# Nanobody variants against the PqqD chaperone

The target is the bacterial pyrroloquinoline quinone biosynthesis peptide chaperone PqqD.

Target sequence: MPILRRNPRLAWRDEPAARDRIVAALERGEPAGDEGWVLLIDGGQMHQLNLLAGEIWLLADGTRDEAAIAAELARRYDAPAEEIRADVEAFVADCLARGWLVAEDA

Starting nanobody, numbered sequentially along the chain: DVQLVESGGGLVQAGGSLRLSCAASGFTYRIVRDYWGRQAPGKGREWVSDISTRRGSTYYASSVKGRFTISRDNAKNTLYLQMNNLKPEDTALYYCVKRVPMSKFFNSFVWGQGTQVTVSS

Nothing here was measured: the structures and binding effects are all computational predictions.

## CDR3 along the target's strand

For binding to the target, N107D/S108T was predicted to be beneficial. Both CDR3 positions lay against a target strand, with the backbone of binder residue 107 hydrogen-bonded to that of target Q48. Aspartate kept this pairing but lost the asparagine's other hydrogen bonds, to target Q48 and the backbone of target D34. Threonine kept the serine's hydrogen bond to target H47 and also packed against it, plausibly thanks to its extra methyl group. Binder R99 came to rest against target D34 as well. Neither change could be credited alone, and both were carried forward into the working design.

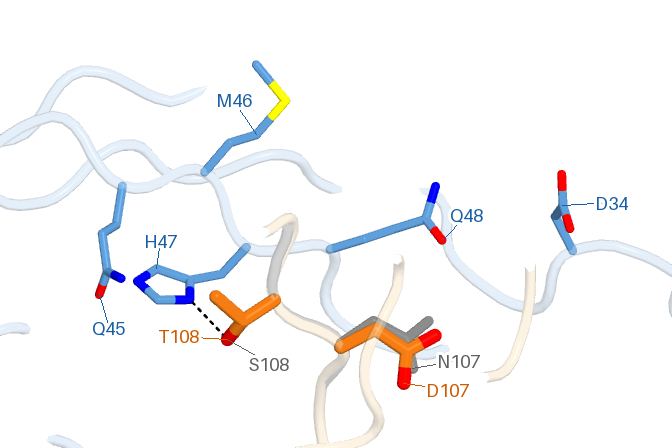
N107D/S108T beside target D34 and Q45 through Q48, with old side chains in gray, new ones in orange and target residues in blue. Throughout, dashed lines are the polar contacts of just the one model drawn; the text follows the consensus of the predictions, so the two can differ.

Taken as a pair, R99K/F105R appeared to strongly disfavor binding in the prediction. Binder R99 had formed a salt bridge with target D34 and a hydrogen bond with target Q48, while the ring of binder F105 had nestled among A53, D87, A90 and F91 on the target's helices. The variant could not be placed reliably, so its contacts were unknown. Putting a charge into that largely nonpolar site seemed the likelier problem, though lysine's shorter reach at 99 may have contributed.

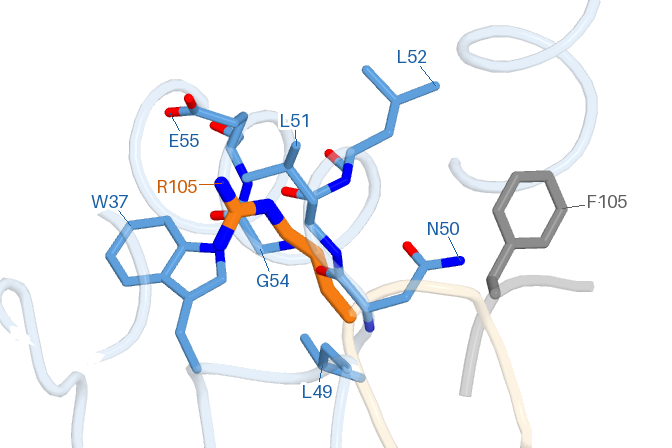
F105R, with the variant laid onto the working design's pose, near target W37, L49, N50 and E55.

The predicted consequence of D107Q was weakened binding. Glutamine preserved the backbone pairing with target Q48 and reached target D34, packing against it and hydrogen-bonding to its backbone. Meanwhile, binder R99 lost its packing against D34 and its hydrogen bond to Q48. The longer side chain may have won its contacts at a neighbor's expense, which is a good reason to look beyond the residue being changed.

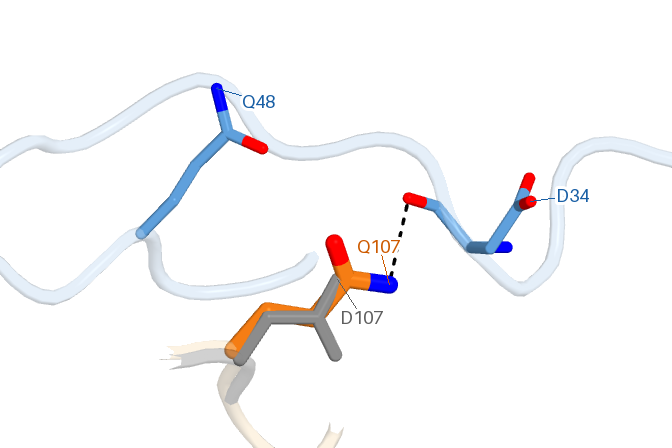
D107Q with target D34 and Q48.

Incorporating R99Y/F109M was expected to reduce affinity sharply. Tyrosine could not reproduce the salt bridge from binder R99 to target D34. Further along CDR3, F109 had paired its backbone with target M46 and laid its ring against target M46 and Q48, and methionine offered a narrower, more flexible surface. No dependable bound structure emerged, and this design alone could not divide the blame.

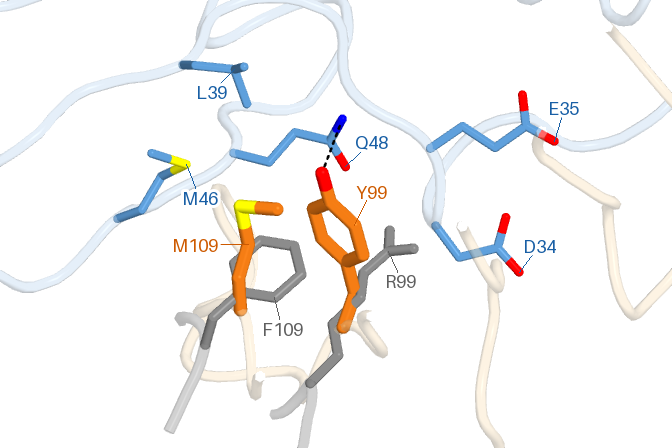
R99Y/F109M with target D34, E35, L39, M46 and Q48.

The R99L/D107G variant was modelled as about as good a binder as the working design. Leucine gave up the arginine's salt bridge to target D34 and hydrogen bond to target Q48, and simply leaned on Q48. Glycine retained the backbone bond to Q48, which needs no side chain, and binder T108 picked up packing with target Q45. A tie like this can mean either that both changes are neutral or that they cancel. The pair was not adopted.

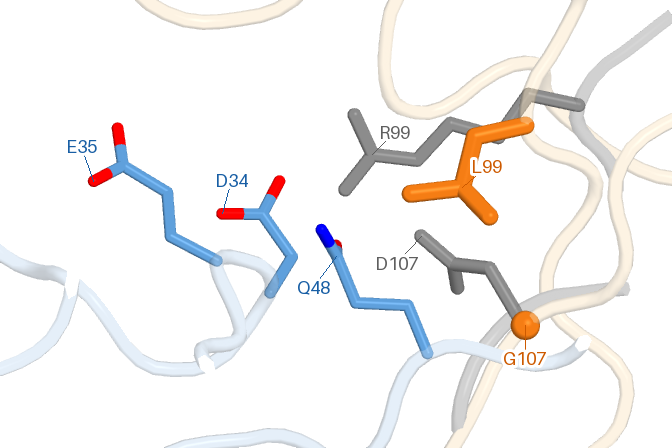
R99L/D107G with target D34, E35 and Q48.

Predicted binding strength for R99L alone was higher than for the working design. The leucine only grazed target Q48, and the arginine's polar contacts were gone, but binder F109 gained packing against target L39. Perhaps the smaller side chain let that ring settle better, or the arginine's bonds had not repaid the cost of immobilizing it and stripping away its water. The result also implied that D107G had cancelled this benefit in the previous design, possibly by loosening the backbone. R99L joined N107D/S108T in the working design.

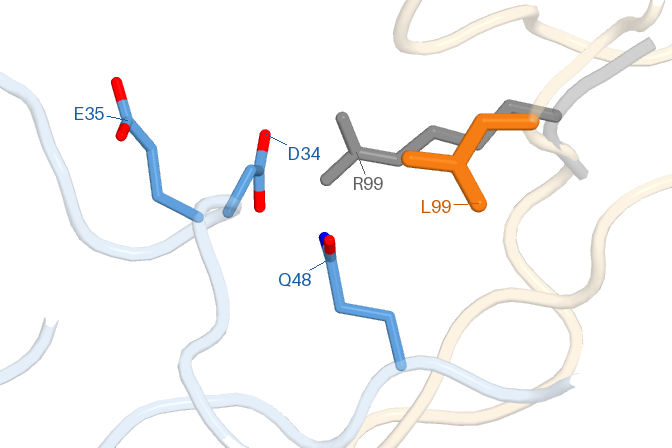
R99L with target D34, E35 and Q48.

## The target's loop from P31 to E35

D107Y was computed to be harmful to binding. Tyrosine held on to the backbone pairing with target Q48 and extended to the target's loop, hydrogen-bonding to the backbone of G33 and resting against D34. These added contacts did not explain the loss. As with glutamine, a longer side chain at 107 touched more of the target and fared worse.

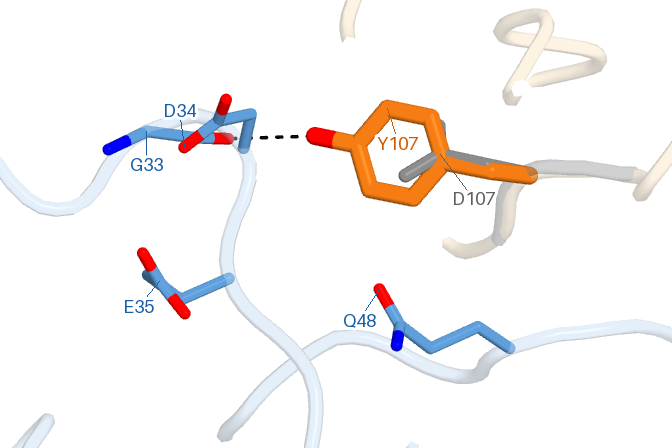
D107Y with target G33, D34, E35 and Q48.

Taken together, R55D/D107Y appeared to disfavor binding in the model. The tyrosine made the same contacts as before. In CDR2, R55 had lain against target P31, whereas aspartate found no lasting partner. A negative charge may be a poor match for a target loop containing E30, D34 and E35, but D107Y was already unfavorable alone, so the effect of R55D stayed uncertain.

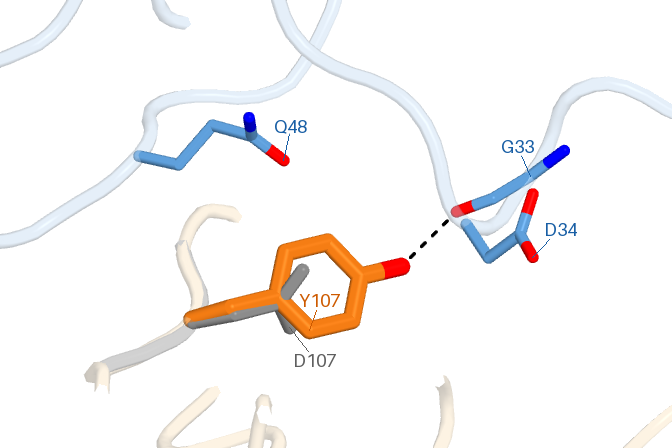
The D107Y change of R55D/D107Y, with target G33, D34 and Q48.

## The strand around target H47 and the neighboring helices

The computed consequence of R55I/T108Y was greatly weakened binding. Binder R55 had touched target P31, and binder T108 had both packed against and hydrogen-bonded to target H47. With the replacements, the nanobody had no trustworthy placement. Tyrosine retains a hydroxyl but carries it at the far end of a large ring, so it probably could not stand in for threonine so close to the strand. A cost from R55I could not be excluded.

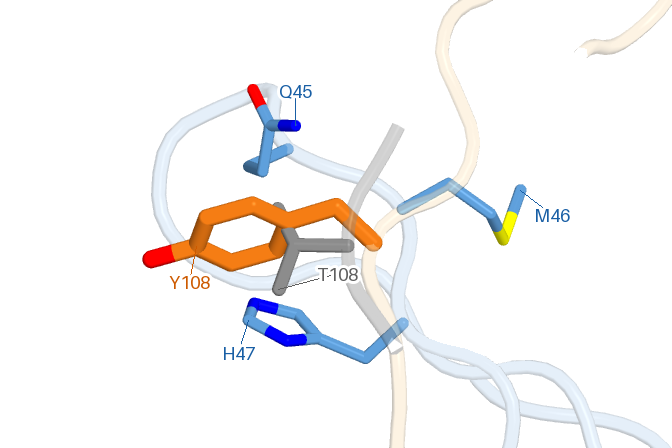
T108Y with target Q45, M46 and H47.

Incorporating F109M alone was predicted to cut affinity severely. In the working design, the phenylalanine covered target L39, M46 and Q48 while its backbone bonded to M46. The methionine variant yielded no convincing complex. Since both residues are hydrophobic, the site seemed to depend on the shape and rigidity of the ring. This change might also have been enough to account for the earlier R99Y/F109M result.

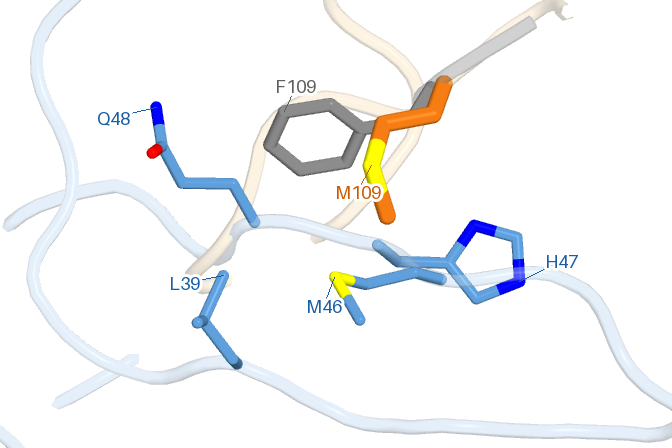
F109M, with the variant laid onto the working design's pose, beside target L39, M46, H47 and Q48.

Against this target, the F105I/F106S variant was predicted to be a far worse binder than the working design. Binder F105 had occupied the helical patch around target A53, A90 and F91, and binder F106 had sat among target H47, L49, R98 and W100. Isoleucine is shorter and branches near the backbone, and serine offers almost no nonpolar surface. The binding mode became uncertain, probably because so much packing was removed at once.

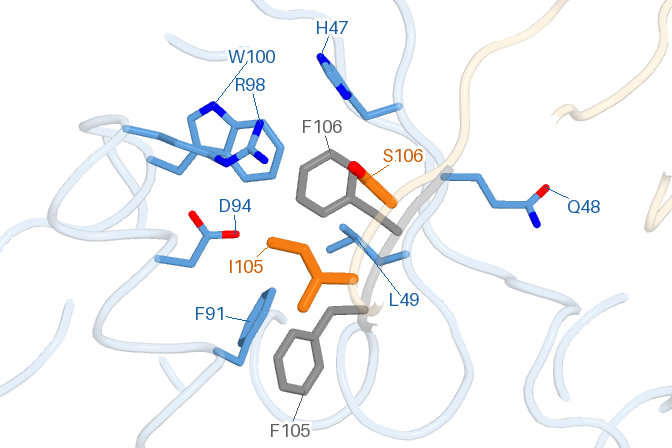
F105I/F106S with target H47, L49, F91, R98 and W100 among the surrounding residues.

Modelled binding strength for F106Y/T108V was lower than for the working design. Tyrosine still packed against target H47, L49 and W100, but met target R98 through a hydrogen bond instead of packing. Valine, nearly threonine's shape without the hydroxyl, touched target Q45 and H47 and lost the hydrogen bond to H47. Either adding a hydroxyl to a packed site or removing one that had a partner could have caused the decline.

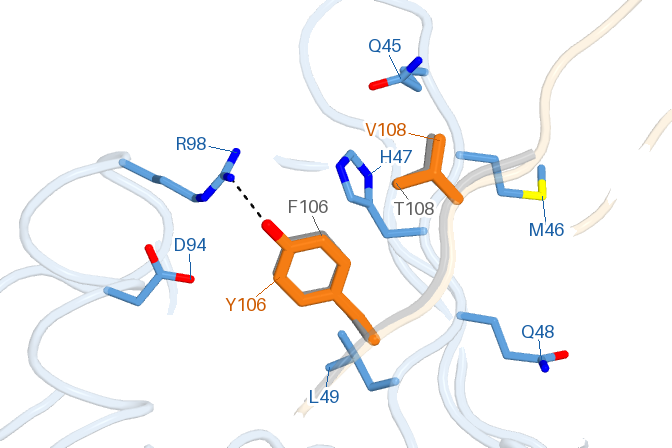
F106Y/T108V with target Q45 through L49, D94 and R98.

For binding to the target, T108N was predicted to be very harmful. Threonine's hydrogen bond and packing with target H47 gave way to a complex too uncertain to interpret. Asparagine can form hydrogen bonds too, but its polar atoms sit further out, and it lacks the beta branching that favors an extended backbone. Polarity alone was apparently not enough here.

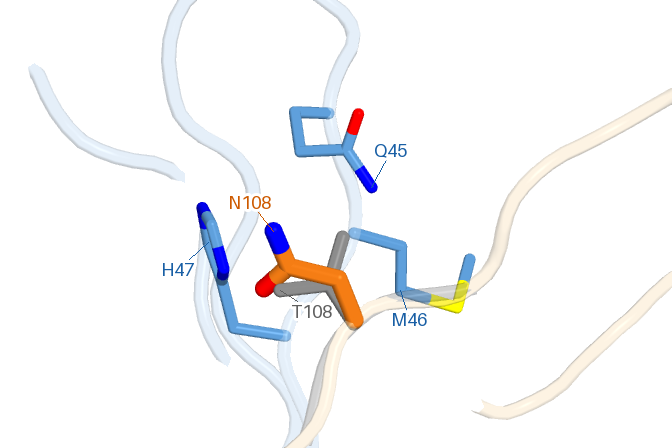
T108N with target Q45, M46 and H47.

In combination, F105I/D107H appeared to heavily disfavor binding in the calculations. The changes affected both the ring that lay against the target's helices and the residue paired with target Q48, and no credible arrangement was found. Both designs containing F105I had now done very badly, which suggested that isoleucine could not fill the phenylalanine's place. It was never tried alone, however, and other large residues at 107 had also been unfavorable.

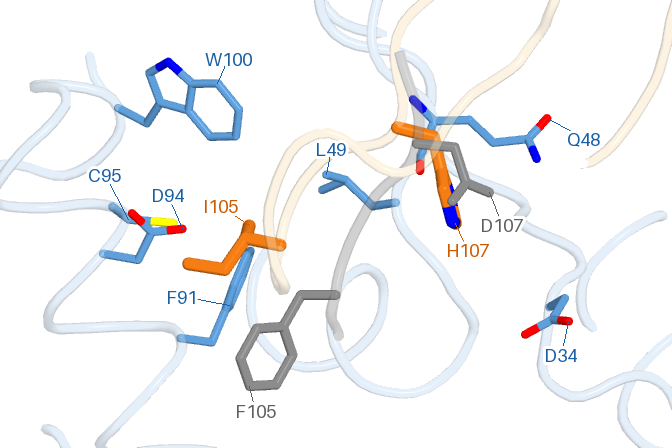
F105I/D107H, with the variant laid onto the working design's pose, near target D34, Q48, L49, F91 and W100.

The expected consequence of R54Y/F106S was much weaker binding. In CDR2, tyrosine packed against target P31 just as R54 had. Serine at 106, in contrast, only brushed target Q48 and L49, where the ring had engaged target H47, L49, R98 and W100. Binder M102 moved against H47 and R98, and binder R55 formed a salt bridge with target E30, but these gains did not compensate. The contacts pointed to the missing ring as the likelier cause.

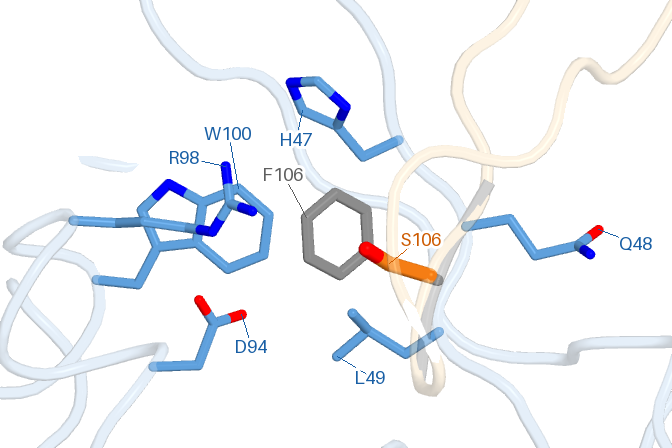
F106S with target H47, Q48, L49, D94, R98 and W100.

Incorporating F106W/F109S was computed to reduce affinity. Tryptophan kept target L49, R98 and W100, lost H47 and reached target F91 and D94. Serine at 109 made only glancing contact with target Q45 and M46, without the former backbone bond. The nanobody shifted, and its T108 came away from H47. In CDR1, R33 gained a salt bridge to target E15 and packing with target L39, but also approached the like-charged target R13. The larger ring and the missing one may both have helped to dislodge CDR3 from the strand.

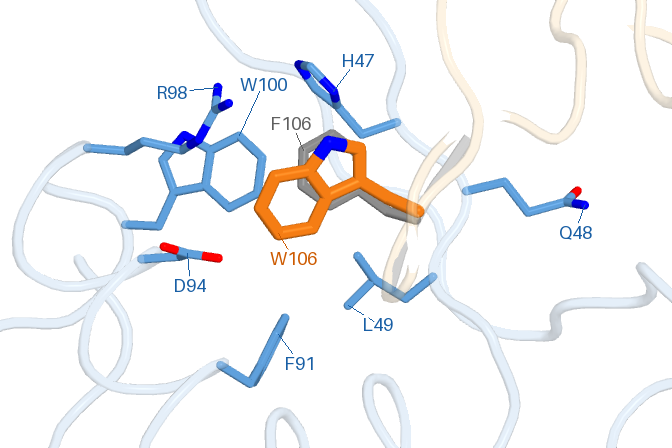
F106W with target H47, Q48, L49, F91, D94, R98 and W100.

## The interface rim and the CDR3 core

The R55D/P101A variant was modelled as a far poorer binder than the working design. Aspartate again lost the contact with target P31, while neither proline nor alanine at CDR3 position 101 touched the target consistently. Even so, the nanobody moved: its F109 left target L39, its T108 met target Q45 and its W111 met target M46. Proline restricts the backbone and may have been holding CDR3 in shape, although the charge reversal at 55 was also a possible cause.

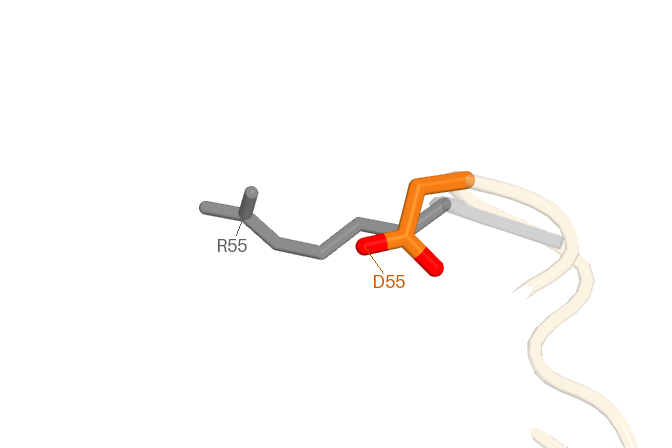
R55D, with the previous binder laid onto the new pose and no target residue near enough to be drawn.

Predicted binding strength for F106N/F109W was far below that of the working design. A small polar amide replaced the ring beside target L49 and W100, and a bulkier ring replaced the one over target L39 and M46. The variant had no well-defined position on the target. The outcome resembled those of the designs with serine at 106, so it said little about whether tryptophan alone could fit at 109.

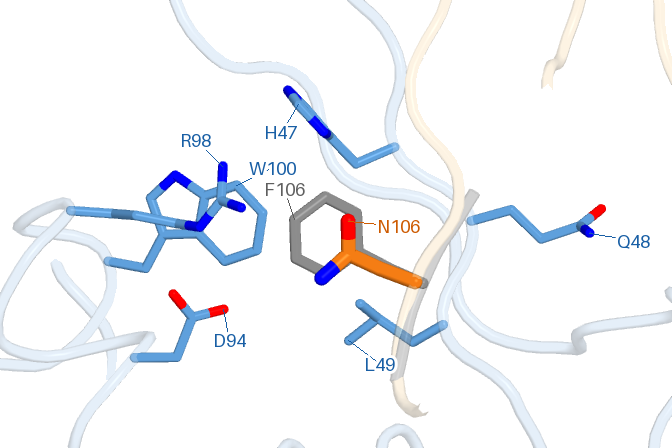
F106N with target H47, Q48, L49, D94, R98 and W100.

For binding to the target, R30K/D107N was predicted to be beneficial. In CDR1, R30 had made no persistent contact, whereas lysine formed a salt bridge with target D34. Returning 107 to asparagine kept the backbone pairing and restored the hydrogen bonds to target Q48 and the backbone of target D34. Binder V32 also gained packing against target E35, and binder R33 formed a salt bridge with it. Swapping a negative charge for a hydrogen bond donor may have helped this acidic loop settle against the nanobody, though the two changes were not tested separately. Both were kept.

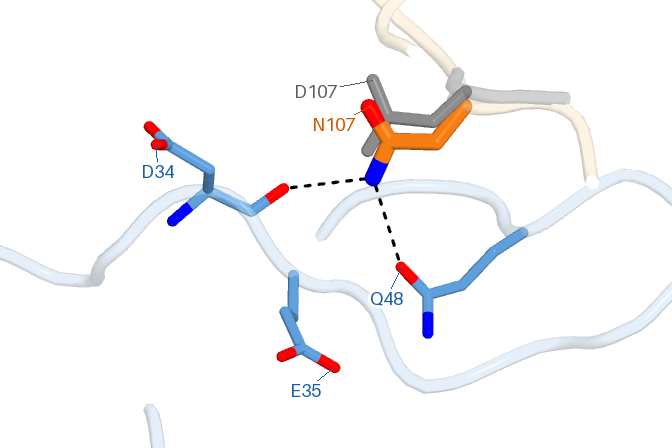
D107N with target D34, E35 and Q48.

## The whole interface

That design was the best overall, with far better predicted binding than the starting nanobody. Its net changes were R30K/R99L/S108T, since position 107 ended where it began.

Final sequence: DVQLVESGGGLVQAGGSLRLSCAASGFTYKIVRDYWGRQAPGKGREWVSDISTRRGSTYYASSVKGRFTISRDNAKNTLYLQMNNLKPEDTALYYCVKLVPMSKFFNTFVWGQGTQVTVSS

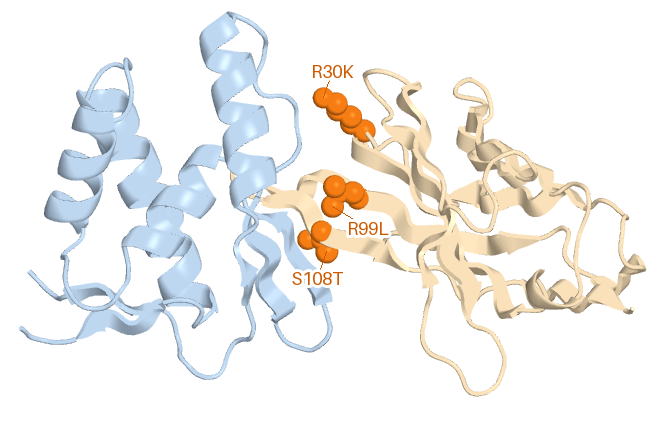
The final complex, with the target in pale blue, the nanobody in pale orange and the R30K/R99L/S108T side chains as orange spheres.

The predictions favored an interface carried by binder residues 104 to 109, with backbone hydrogen bonds to target M46, Q48 and N50 and a salt bridge from binder K104 to target D87. Phenylalanine was preferred at 105 against the target's helices, at 106 among target H47, L49, R98 and W100, and at 109 over target L39 and M46. Every design that replaced one of these rings fared worse, although only 109 was tested alone.

Between the rings, the predictions favored compact polar side chains: asparagine or aspartate at 107, and threonine at 108, where it could both pack against and hydrogen-bond to target H47. Leucine was preferred to arginine at 99 despite the lost salt bridge. In the best design, the positive charges facing target D34 and E35 came from K30 and R33 in CDR1.

The changes to avoid, on these predictions, were glutamine, tyrosine or glycine at 107, asparagine at 108 and methionine at 109. Evidence from paired changes also argued against small polar residues at 106, arginine or isoleucine at 105, a bulky ring at 108, and replacing binder R55 or P101.